# Design review: a minibinder against Ferrovum NusB

The target was NusB, a bacterial transcription antitermination protein, from Ferrovum. Its site combined aromatic and aliphatic side chains on several helices with polar groups and neighbouring loops.

Target sequence: MKSARRLAREGVVQGLYSWQMTGDTMAHISQHILSQNHMARADMPLMKSYLQGIHDAIEELNVFVAPYLDRDLDSVSPIEKSILWLAAYELRHSLDTPFRVIINEAVEIAKSFGATDGHKYINGVIDKMALDVRPKEVKLIKG

Starting binder, 64 residues with two helices: MTEEEKKERLRQLLNEIAVGLFFNGRRSLKEALEEGLMTKEEVEEQIRKIDELERAIARIVRRL

Predicted structure:
Amino acid sequence: MKSARRLAREGVVQGLYSWQMTGDTMAHISQHILSQNHMARADMPLMKSYLQGIHDAIEELNVFVAPYLDRDLDSVSPIEKSILWLAAYELRHSLDTPFRVIINEAVEIAKSFGATDGHKYINGVIDKMALDVRPKEVKLIKG
Amino acid sequence: MTEEEKKERLRQLLNEIAVGLFFNGRRSLKEALEEGLMTKEEVEEQIRKIDELERAIARIVRRL
């Protein structure tokens, strides 16, 4: 059974995808996602906070993520872009979340909803982002 | 309806299709695999079909 926080993160990825498709407000997007039966156990406050936070920080996140990609951000699939936005947001703004949790959650979501082998690409990008944003935490665990 | 209103409505409809296939459909396929109702190979084949449709929908949205 998926945890309430995993369900929330999946909802964030779905919501960012819908935002790219529609441009709708995060309030409307959240309401739709939370109406789905499988989302009944999701950590609703976490999902809503992440969606709004990522939306409000989107320019910062785009600037931050772009150098780690092997292509233009606009060439990354919408699902992969959504996962990268979530991971980047958590790395920079959710300091209580260990970087290994951030990577594992992003990789598992990419396995569930991304293209074949997209999770390997996601993992590589997030590893590089984590080293730069959380160098002490990364070196302590890897070192 | 204005042309812009038509485009916005189409984006909403395409989003409903995309969410249904790319998120709910993948979740259902994973459940079918875990319950032994489908093989890994059968699930992978359906995922490839979903991926093709996602690319087609994305092309439509990009032209709006």

Every structure and binding outcome here was computed, and none was measured. Each variant was made from the best design so far and compared with it.

## Arginine 26 to lysine

Changing binder arginine 26 to lysine tightened the predicted grip. Both side chains, on the first helix, lay against target Phe113 and hydrogen-bonded to the Gly114 backbone. Lysine also bonded to the target's Phe113 backbone, suggesting that its amine suited this spot better. The change was carried forward.

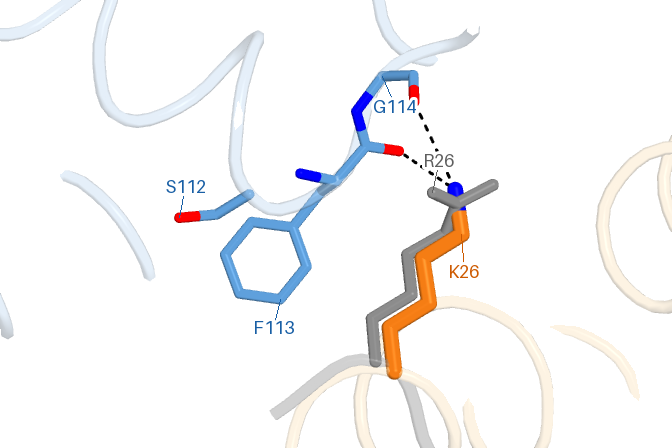
Arginine 26 (gray) to lysine (orange), with target Ser112, Phe113 and Gly114 in blue. The close-ups each come from a single predicted structure, whose polar contacts are dashed; a bond that most other predictions lack is treated as absent in the text.

## Glutamate 54 to valine

With glutamate 54 changed to valine, the binder was expected to bind worse. From the second helix, glutamate had hydrogen-bonded to target Tyr17 and rested against it. Valine, short and nonpolar, hardly reached it. The binder shifted, losing the bond from its Asn15 to target Ser18.

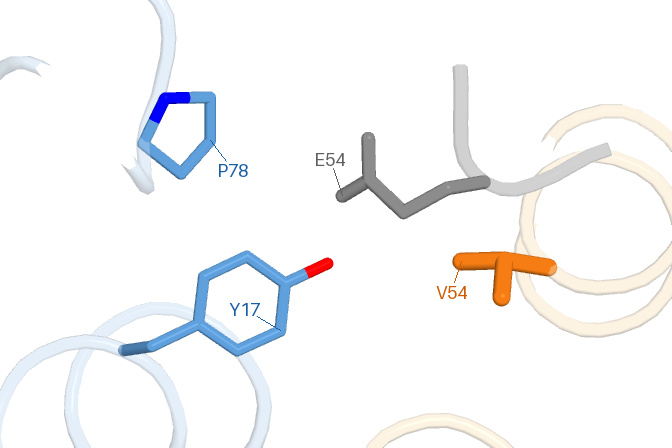
Glutamate 54 to valine, with target Tyr17 and Pro78.

## Lysine 30 to glutamine, aspartate 51 to serine

Predicted binding with lysine 30 changed to glutamine and aspartate 51 to serine worsened sharply. Lysine had leaned on target Ser112, while aspartate grazed target Ala115. The variant could not be placed reliably, and these modest contacts did not explain so large a loss.

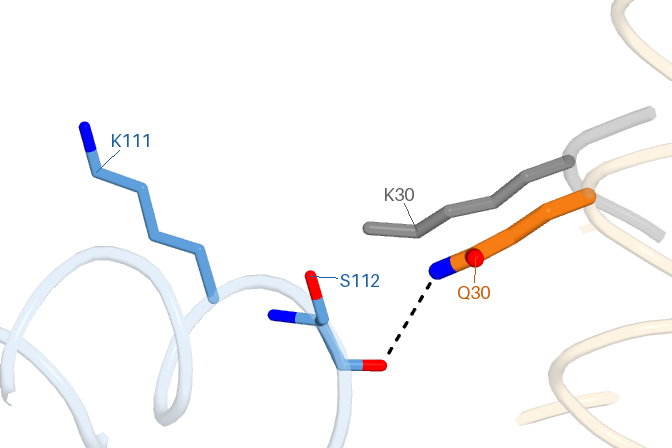
Lysine 30 to glutamine, with target Lys111 and Ser112.

## Arginine 27 to glutamate

Changing arginine 27 to glutamate loosened the modelled grip. Arginine's hydrogen bond and packing with target His38 disappeared. Glutamate formed a salt bridge with target Lys2 but sat near target Glu10, so repulsion and the lost bond probably outweighed the gain.

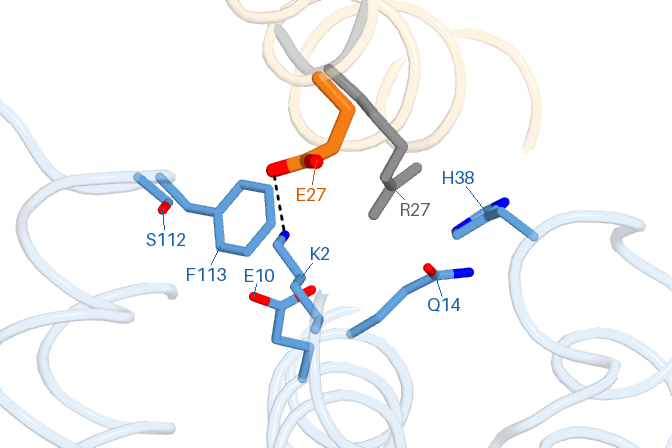
Arginine 27 to glutamate, with target Lys2, Glu10, His38 and Phe113.

## Phenylalanine 23 to tryptophan, arginine 27 to histidine

With phenylalanine 23 changed to tryptophan and arginine 27 to histidine, the binder was expected to bind far worse. Phenylalanine had nestled among target Val13, Gln14, Tyr17, Ile79 and Phe113. The bulkier tryptophan lost target Tyr17, and histidine lost the bond to target His38. Either change could have been responsible.

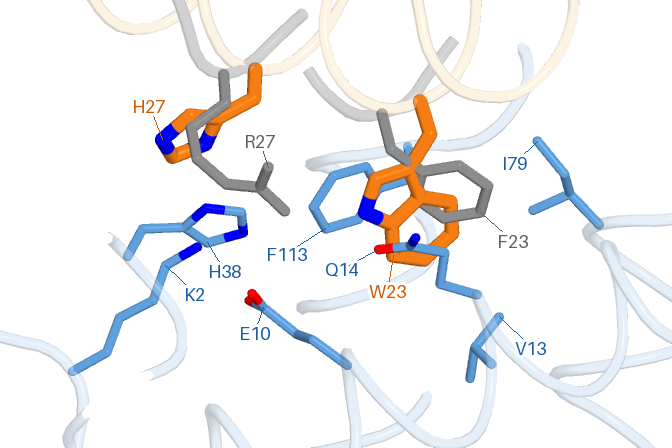
Phenylalanine 23 to tryptophan and arginine 27 to histidine, with target Val13, Gln14, His38 and Phe113.

## Leucine 53 to alanine, alanine 58 to valine

Computed binding with leucine 53 changed to alanine and alanine 58 to valine improved greatly. Neither second-helix position had touched the target consistently, but valine now met target Pro78. This nonpolar contact plausibly helped, although neither change was tested alone. Both were carried forward.

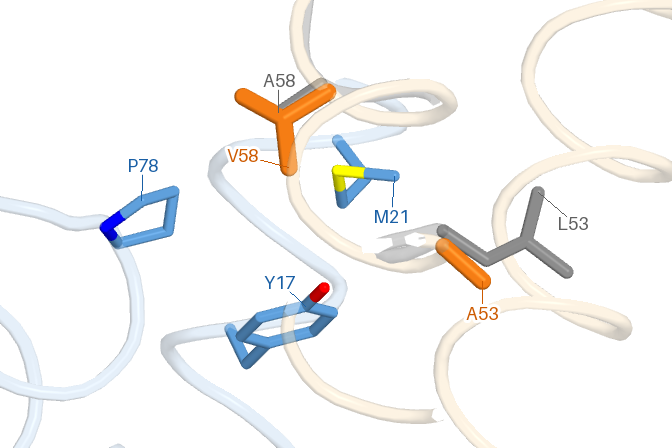
Leucine 53 to alanine and alanine 58 to valine, with target Tyr17, Met21 and Pro78.

## Arginine 27 to phenylalanine

Changing arginine 27 to phenylalanine greatly loosened the predicted grip. The ring only brushed target Lys2, replacing neither arginine's hydrogen bond to target His38 nor its packing there and on Phe113. Aromatic bulk seemed a poor substitute for a long hydrogen-bond donor.

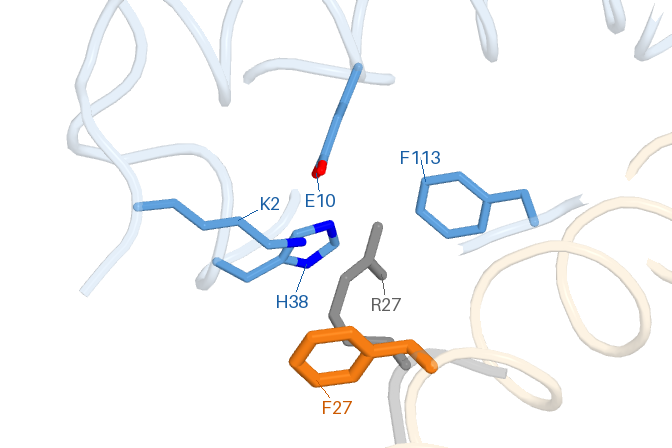
Arginine 27 to phenylalanine, with target Lys2, His38 and Phe113.

## Glutamate 54 to arginine

With glutamate 54 changed to arginine, the binder was expected to bind far worse. No dependable arrangement of the complex emerged. A longer, oppositely charged side chain presumably could not reproduce glutamate's fit against target Tyr17.

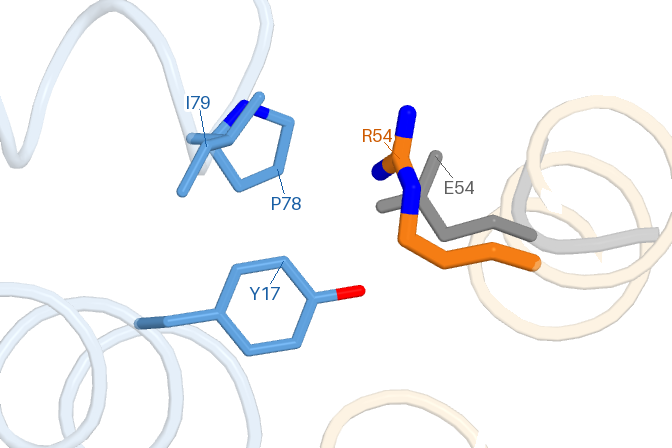
Glutamate 54 to arginine, laid onto the earlier pose, with target Tyr17, Pro78 and Ile79.

## Asparagine 24 to leucine, glutamate 54 to glutamine

Modelled binding with asparagine 24 changed to leucine and glutamate 54 to glutamine worsened greatly. Binder position 24 only skimmed target His38 before and after. Glutamine kept the hydrogen bond to target Tyr17 but lost the packing. A neutral amide may have been a weaker partner than a carboxylate, though leucine's share was unknown.

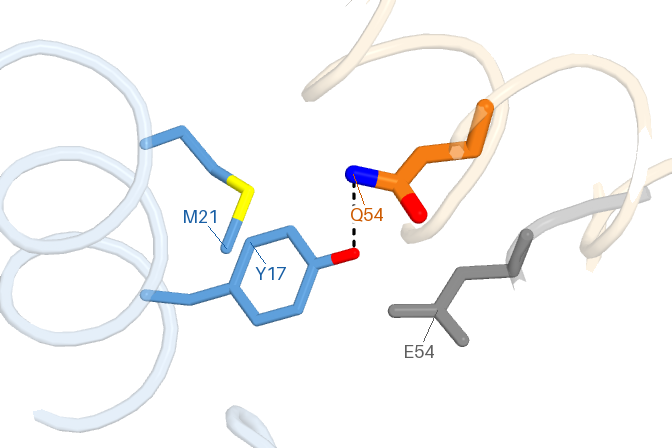
Glutamate 54 to glutamine, with target Tyr17 and Met21.

## Arginine 11 to serine, glutamine 12 to glutamate

Changing arginine 11 to serine and glutamine 12 to glutamate loosened the computed grip. Both positions largely withdrew from target Thr22. Glutamine's hydrogen bond to target Asp24 also vanished, as expected when a donor gives way to a carboxylate. The two effects were not separated.

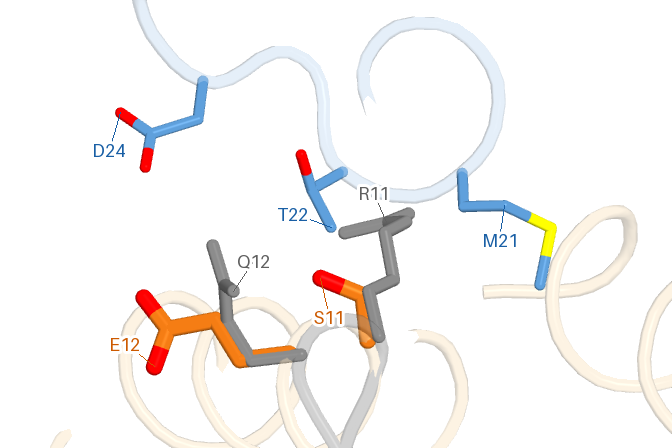
Arginine 11 to serine and glutamine 12 to glutamate, with target Met21, Thr22 and Asp24.

## Arginine 27 to leucine, isoleucine 57 to leucine

With arginine 27 and isoleucine 57 each changed to leucine, the binder was expected to bind worse. Its Leu27 still lay against target His38 and Phe113 but could not hydrogen-bond, while its position 57 lost a faint contact with target Met21. The missing bond was a plausible but unproven cause.

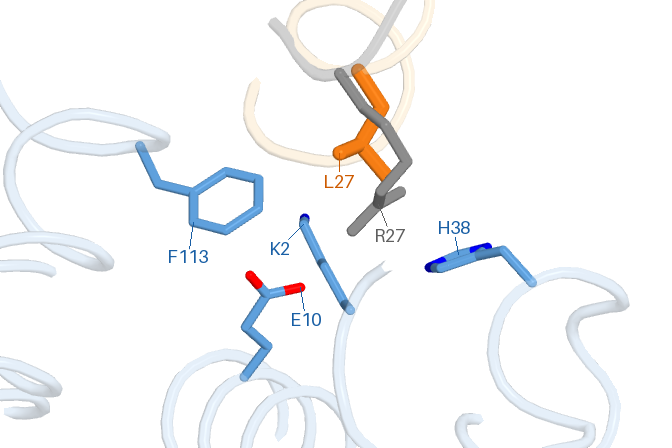
Arginine 27 to leucine, with target His38 and Phe113.

## Glutamate 54 to leucine

Predicted binding with glutamate 54 changed to leucine worsened severely, and the binder's placement became uncertain. Like valine, leucine offered no partner for the hydroxyl of target Tyr17, suggesting that nonpolar bulk was not enough here.

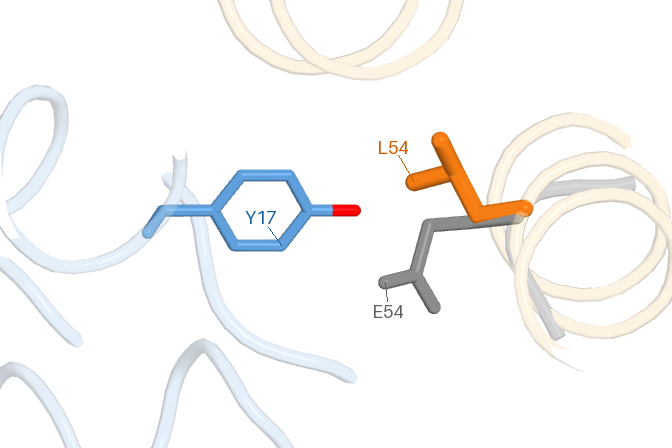
Glutamate 54 to leucine, laid onto the earlier pose, with target Tyr17.

## Lysine 26 to proline

Changing lysine 26 to proline loosened the modelled grip. Proline only grazed target Ser112, and the bonds to the target backbone at Phe113 and Gly114 were gone. It had no donor to offer and may also have strained the helix.

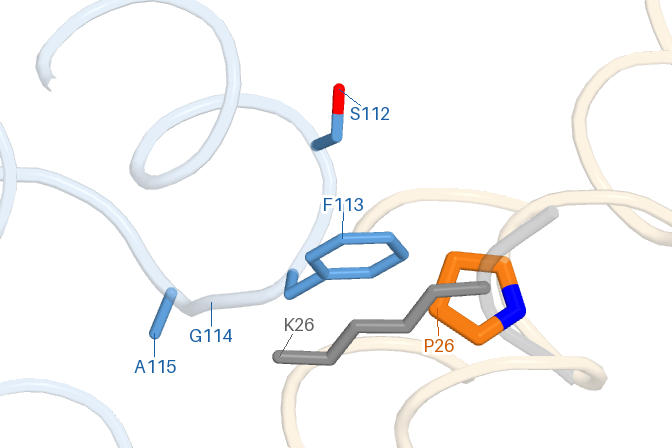
Lysine 26 to proline, with target Ser112, Phe113 and Gly114.

## Phenylalanine 23 to glutamine

With phenylalanine 23 changed to glutamine, the binder was expected to bind far worse. Glutamine hydrogen-bonded to target Gln14 and still touched Phe113, but left target Val13, Tyr17 and Ile79. The polar bond apparently could not replace a ring covering this largely hydrophobic patch.

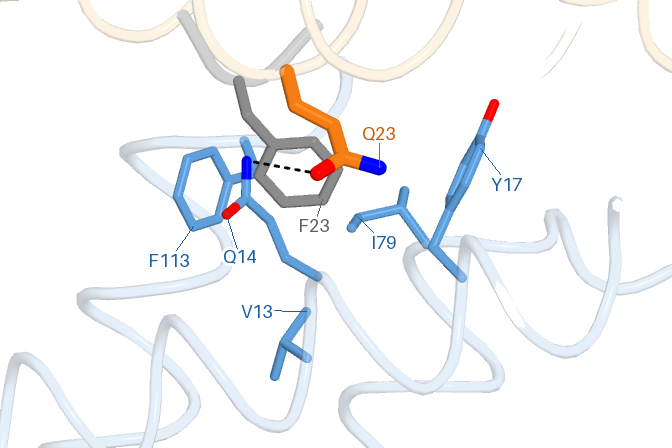
Phenylalanine 23 to glutamine, with target Val13, Gln14, Tyr17, Ile79 and Phe113.

## Arginine 27 to lysine, arginine 62 to tryptophan

Computed binding with arginine 27 changed to lysine and arginine 62 to tryptophan worsened. Tryptophan settled against target Pro78, previously only brushed, while lysine lost target His38. Positive charge alone may not have sufficed at binder position 27, but the pairing left that uncertain.

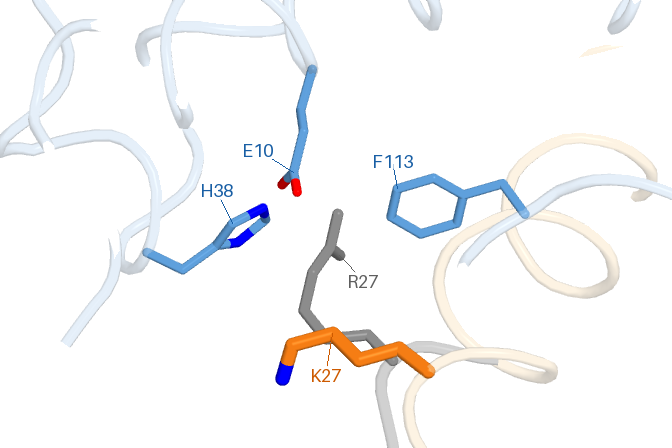
Arginine 27 to lysine, with target Glu10, His38 and Phe113.

## Asparagine 15 to lysine, asparagine 24 to serine

Changing asparagine 15 to lysine and asparagine 24 to serine greatly loosened the predicted grip. Binder Asn15 had hydrogen-bonded to target Ser18 and fitted against Met21 and Thr22. Lysine kept only the last and formed a salt bridge with target Asp24, and the binder shifted. Serine lost only marginal contacts, so lysine seemed the likelier cause, though it was not tested alone.

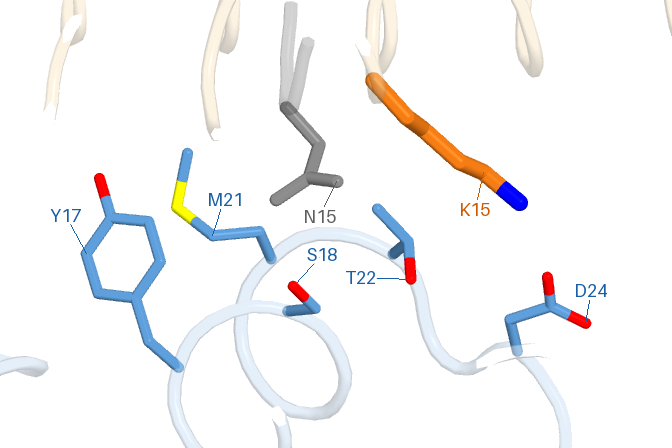
Asparagine 15 to lysine, with target Ser18, Met21, Thr22 and Asp24.

## Arginine 27 to asparagine, valine 61 to glutamate

With arginine 27 changed to asparagine and valine 61 to glutamate, the binder was expected to bind worse. Asparagine bonded to target Lys2 instead of His38. Glutamate kept valine's contact with target Met21 but put a charge beside that nonpolar side chain. Either could have hurt.

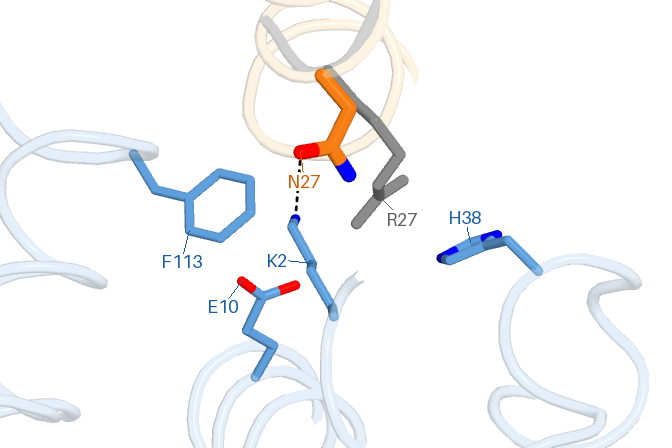
Arginine 27 to asparagine, with target Lys2, His38 and Phe113.

## Phenylalanine 22 to isoleucine

Modelled binding with phenylalanine 22 changed to isoleucine improved. The ring had pressed on target Ile79 and Phe113, which the smaller isoleucine only skimmed, and binder Arg27 also left target Phe113. These contacts did not explain the gain. The change was carried forward.

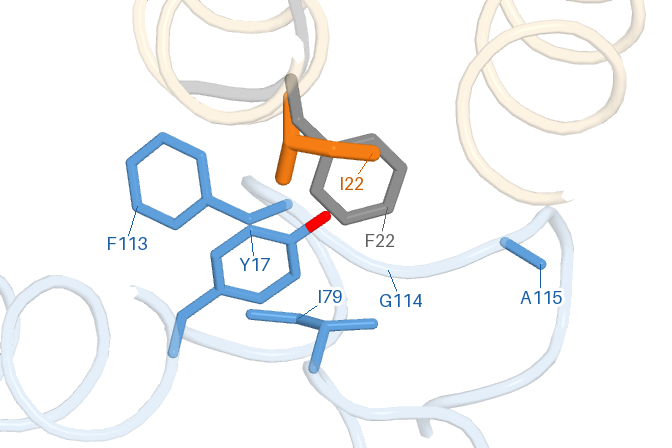
Phenylalanine 22 to isoleucine, with target Tyr17, Ile79 and Phe113.

## Arginine 62 to asparagine

Changing arginine 62 to asparagine left the predicted grip about as it was. Arginine's glancing contacts with target Asp74, Val76 and Pro78 disappeared, so they had probably contributed little. The change was not kept.

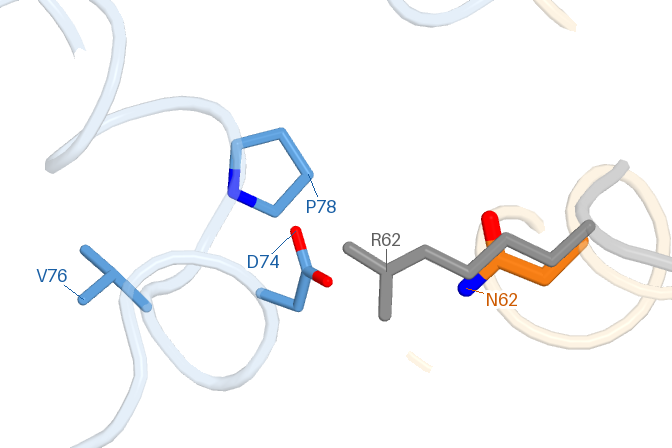
Arginine 62 to asparagine, with target Asp74, Val76 and Pro78.

## The resulting design and the site's preferences

The best design overall combined phenylalanine 22 to isoleucine, arginine 26 to lysine, leucine 53 to alanine and alanine 58 to valine. It was predicted to bind far better than the start, with a confidently modelled interface.

Final sequence: MTEEEKKERLRQLLNEIAVGLIFNGKRSLKEALEEGLMTKEEVEEQIRKIDEAERAIVRIVRRL

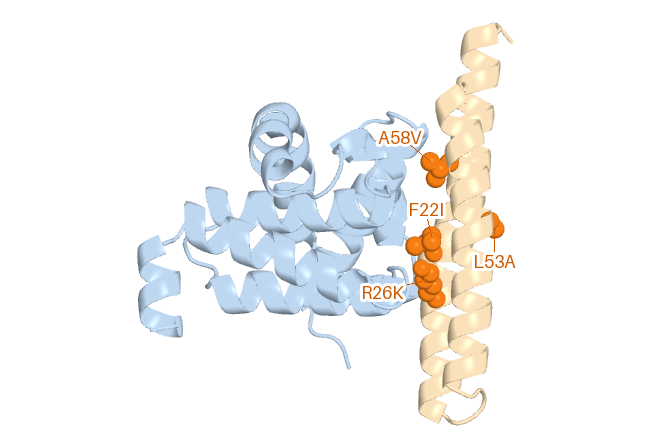
The whole final complex, with the target pale blue, the binder pale orange and side chains that differ from the start as orange spheres.

The predictions favored a hydrophobic centre surrounded by well-placed hydrogen bonds. Binder Phe23 covered target Val13, Gln14, Tyr17, Ile79 and Phe113, with binder Ala18 and Val19 also against target Tyr17. Isoleucine was preferred to phenylalanine at binder position 22. On the second helix, the compact Val58 and Val61 met target Met21, and Val58 also reached target Pro78.

Around that centre, the predictions favored Glu54 as a charged acceptor for target Tyr17, Lys26 as a donor to the target backbone at Phe113 and Gly114, and Arg27 as a long partner for target His38. The binder's amides Asn15 and Gln12 bonded to target Ser18 and Asp24 respectively, though support for them came only from paired changes.

The predictions disfavored every replacement tried for binder Glu54 or Arg27, as well as glutamine at position 23 and proline at position 26. Variants that gained a salt bridge while giving up established contacts also fared worse.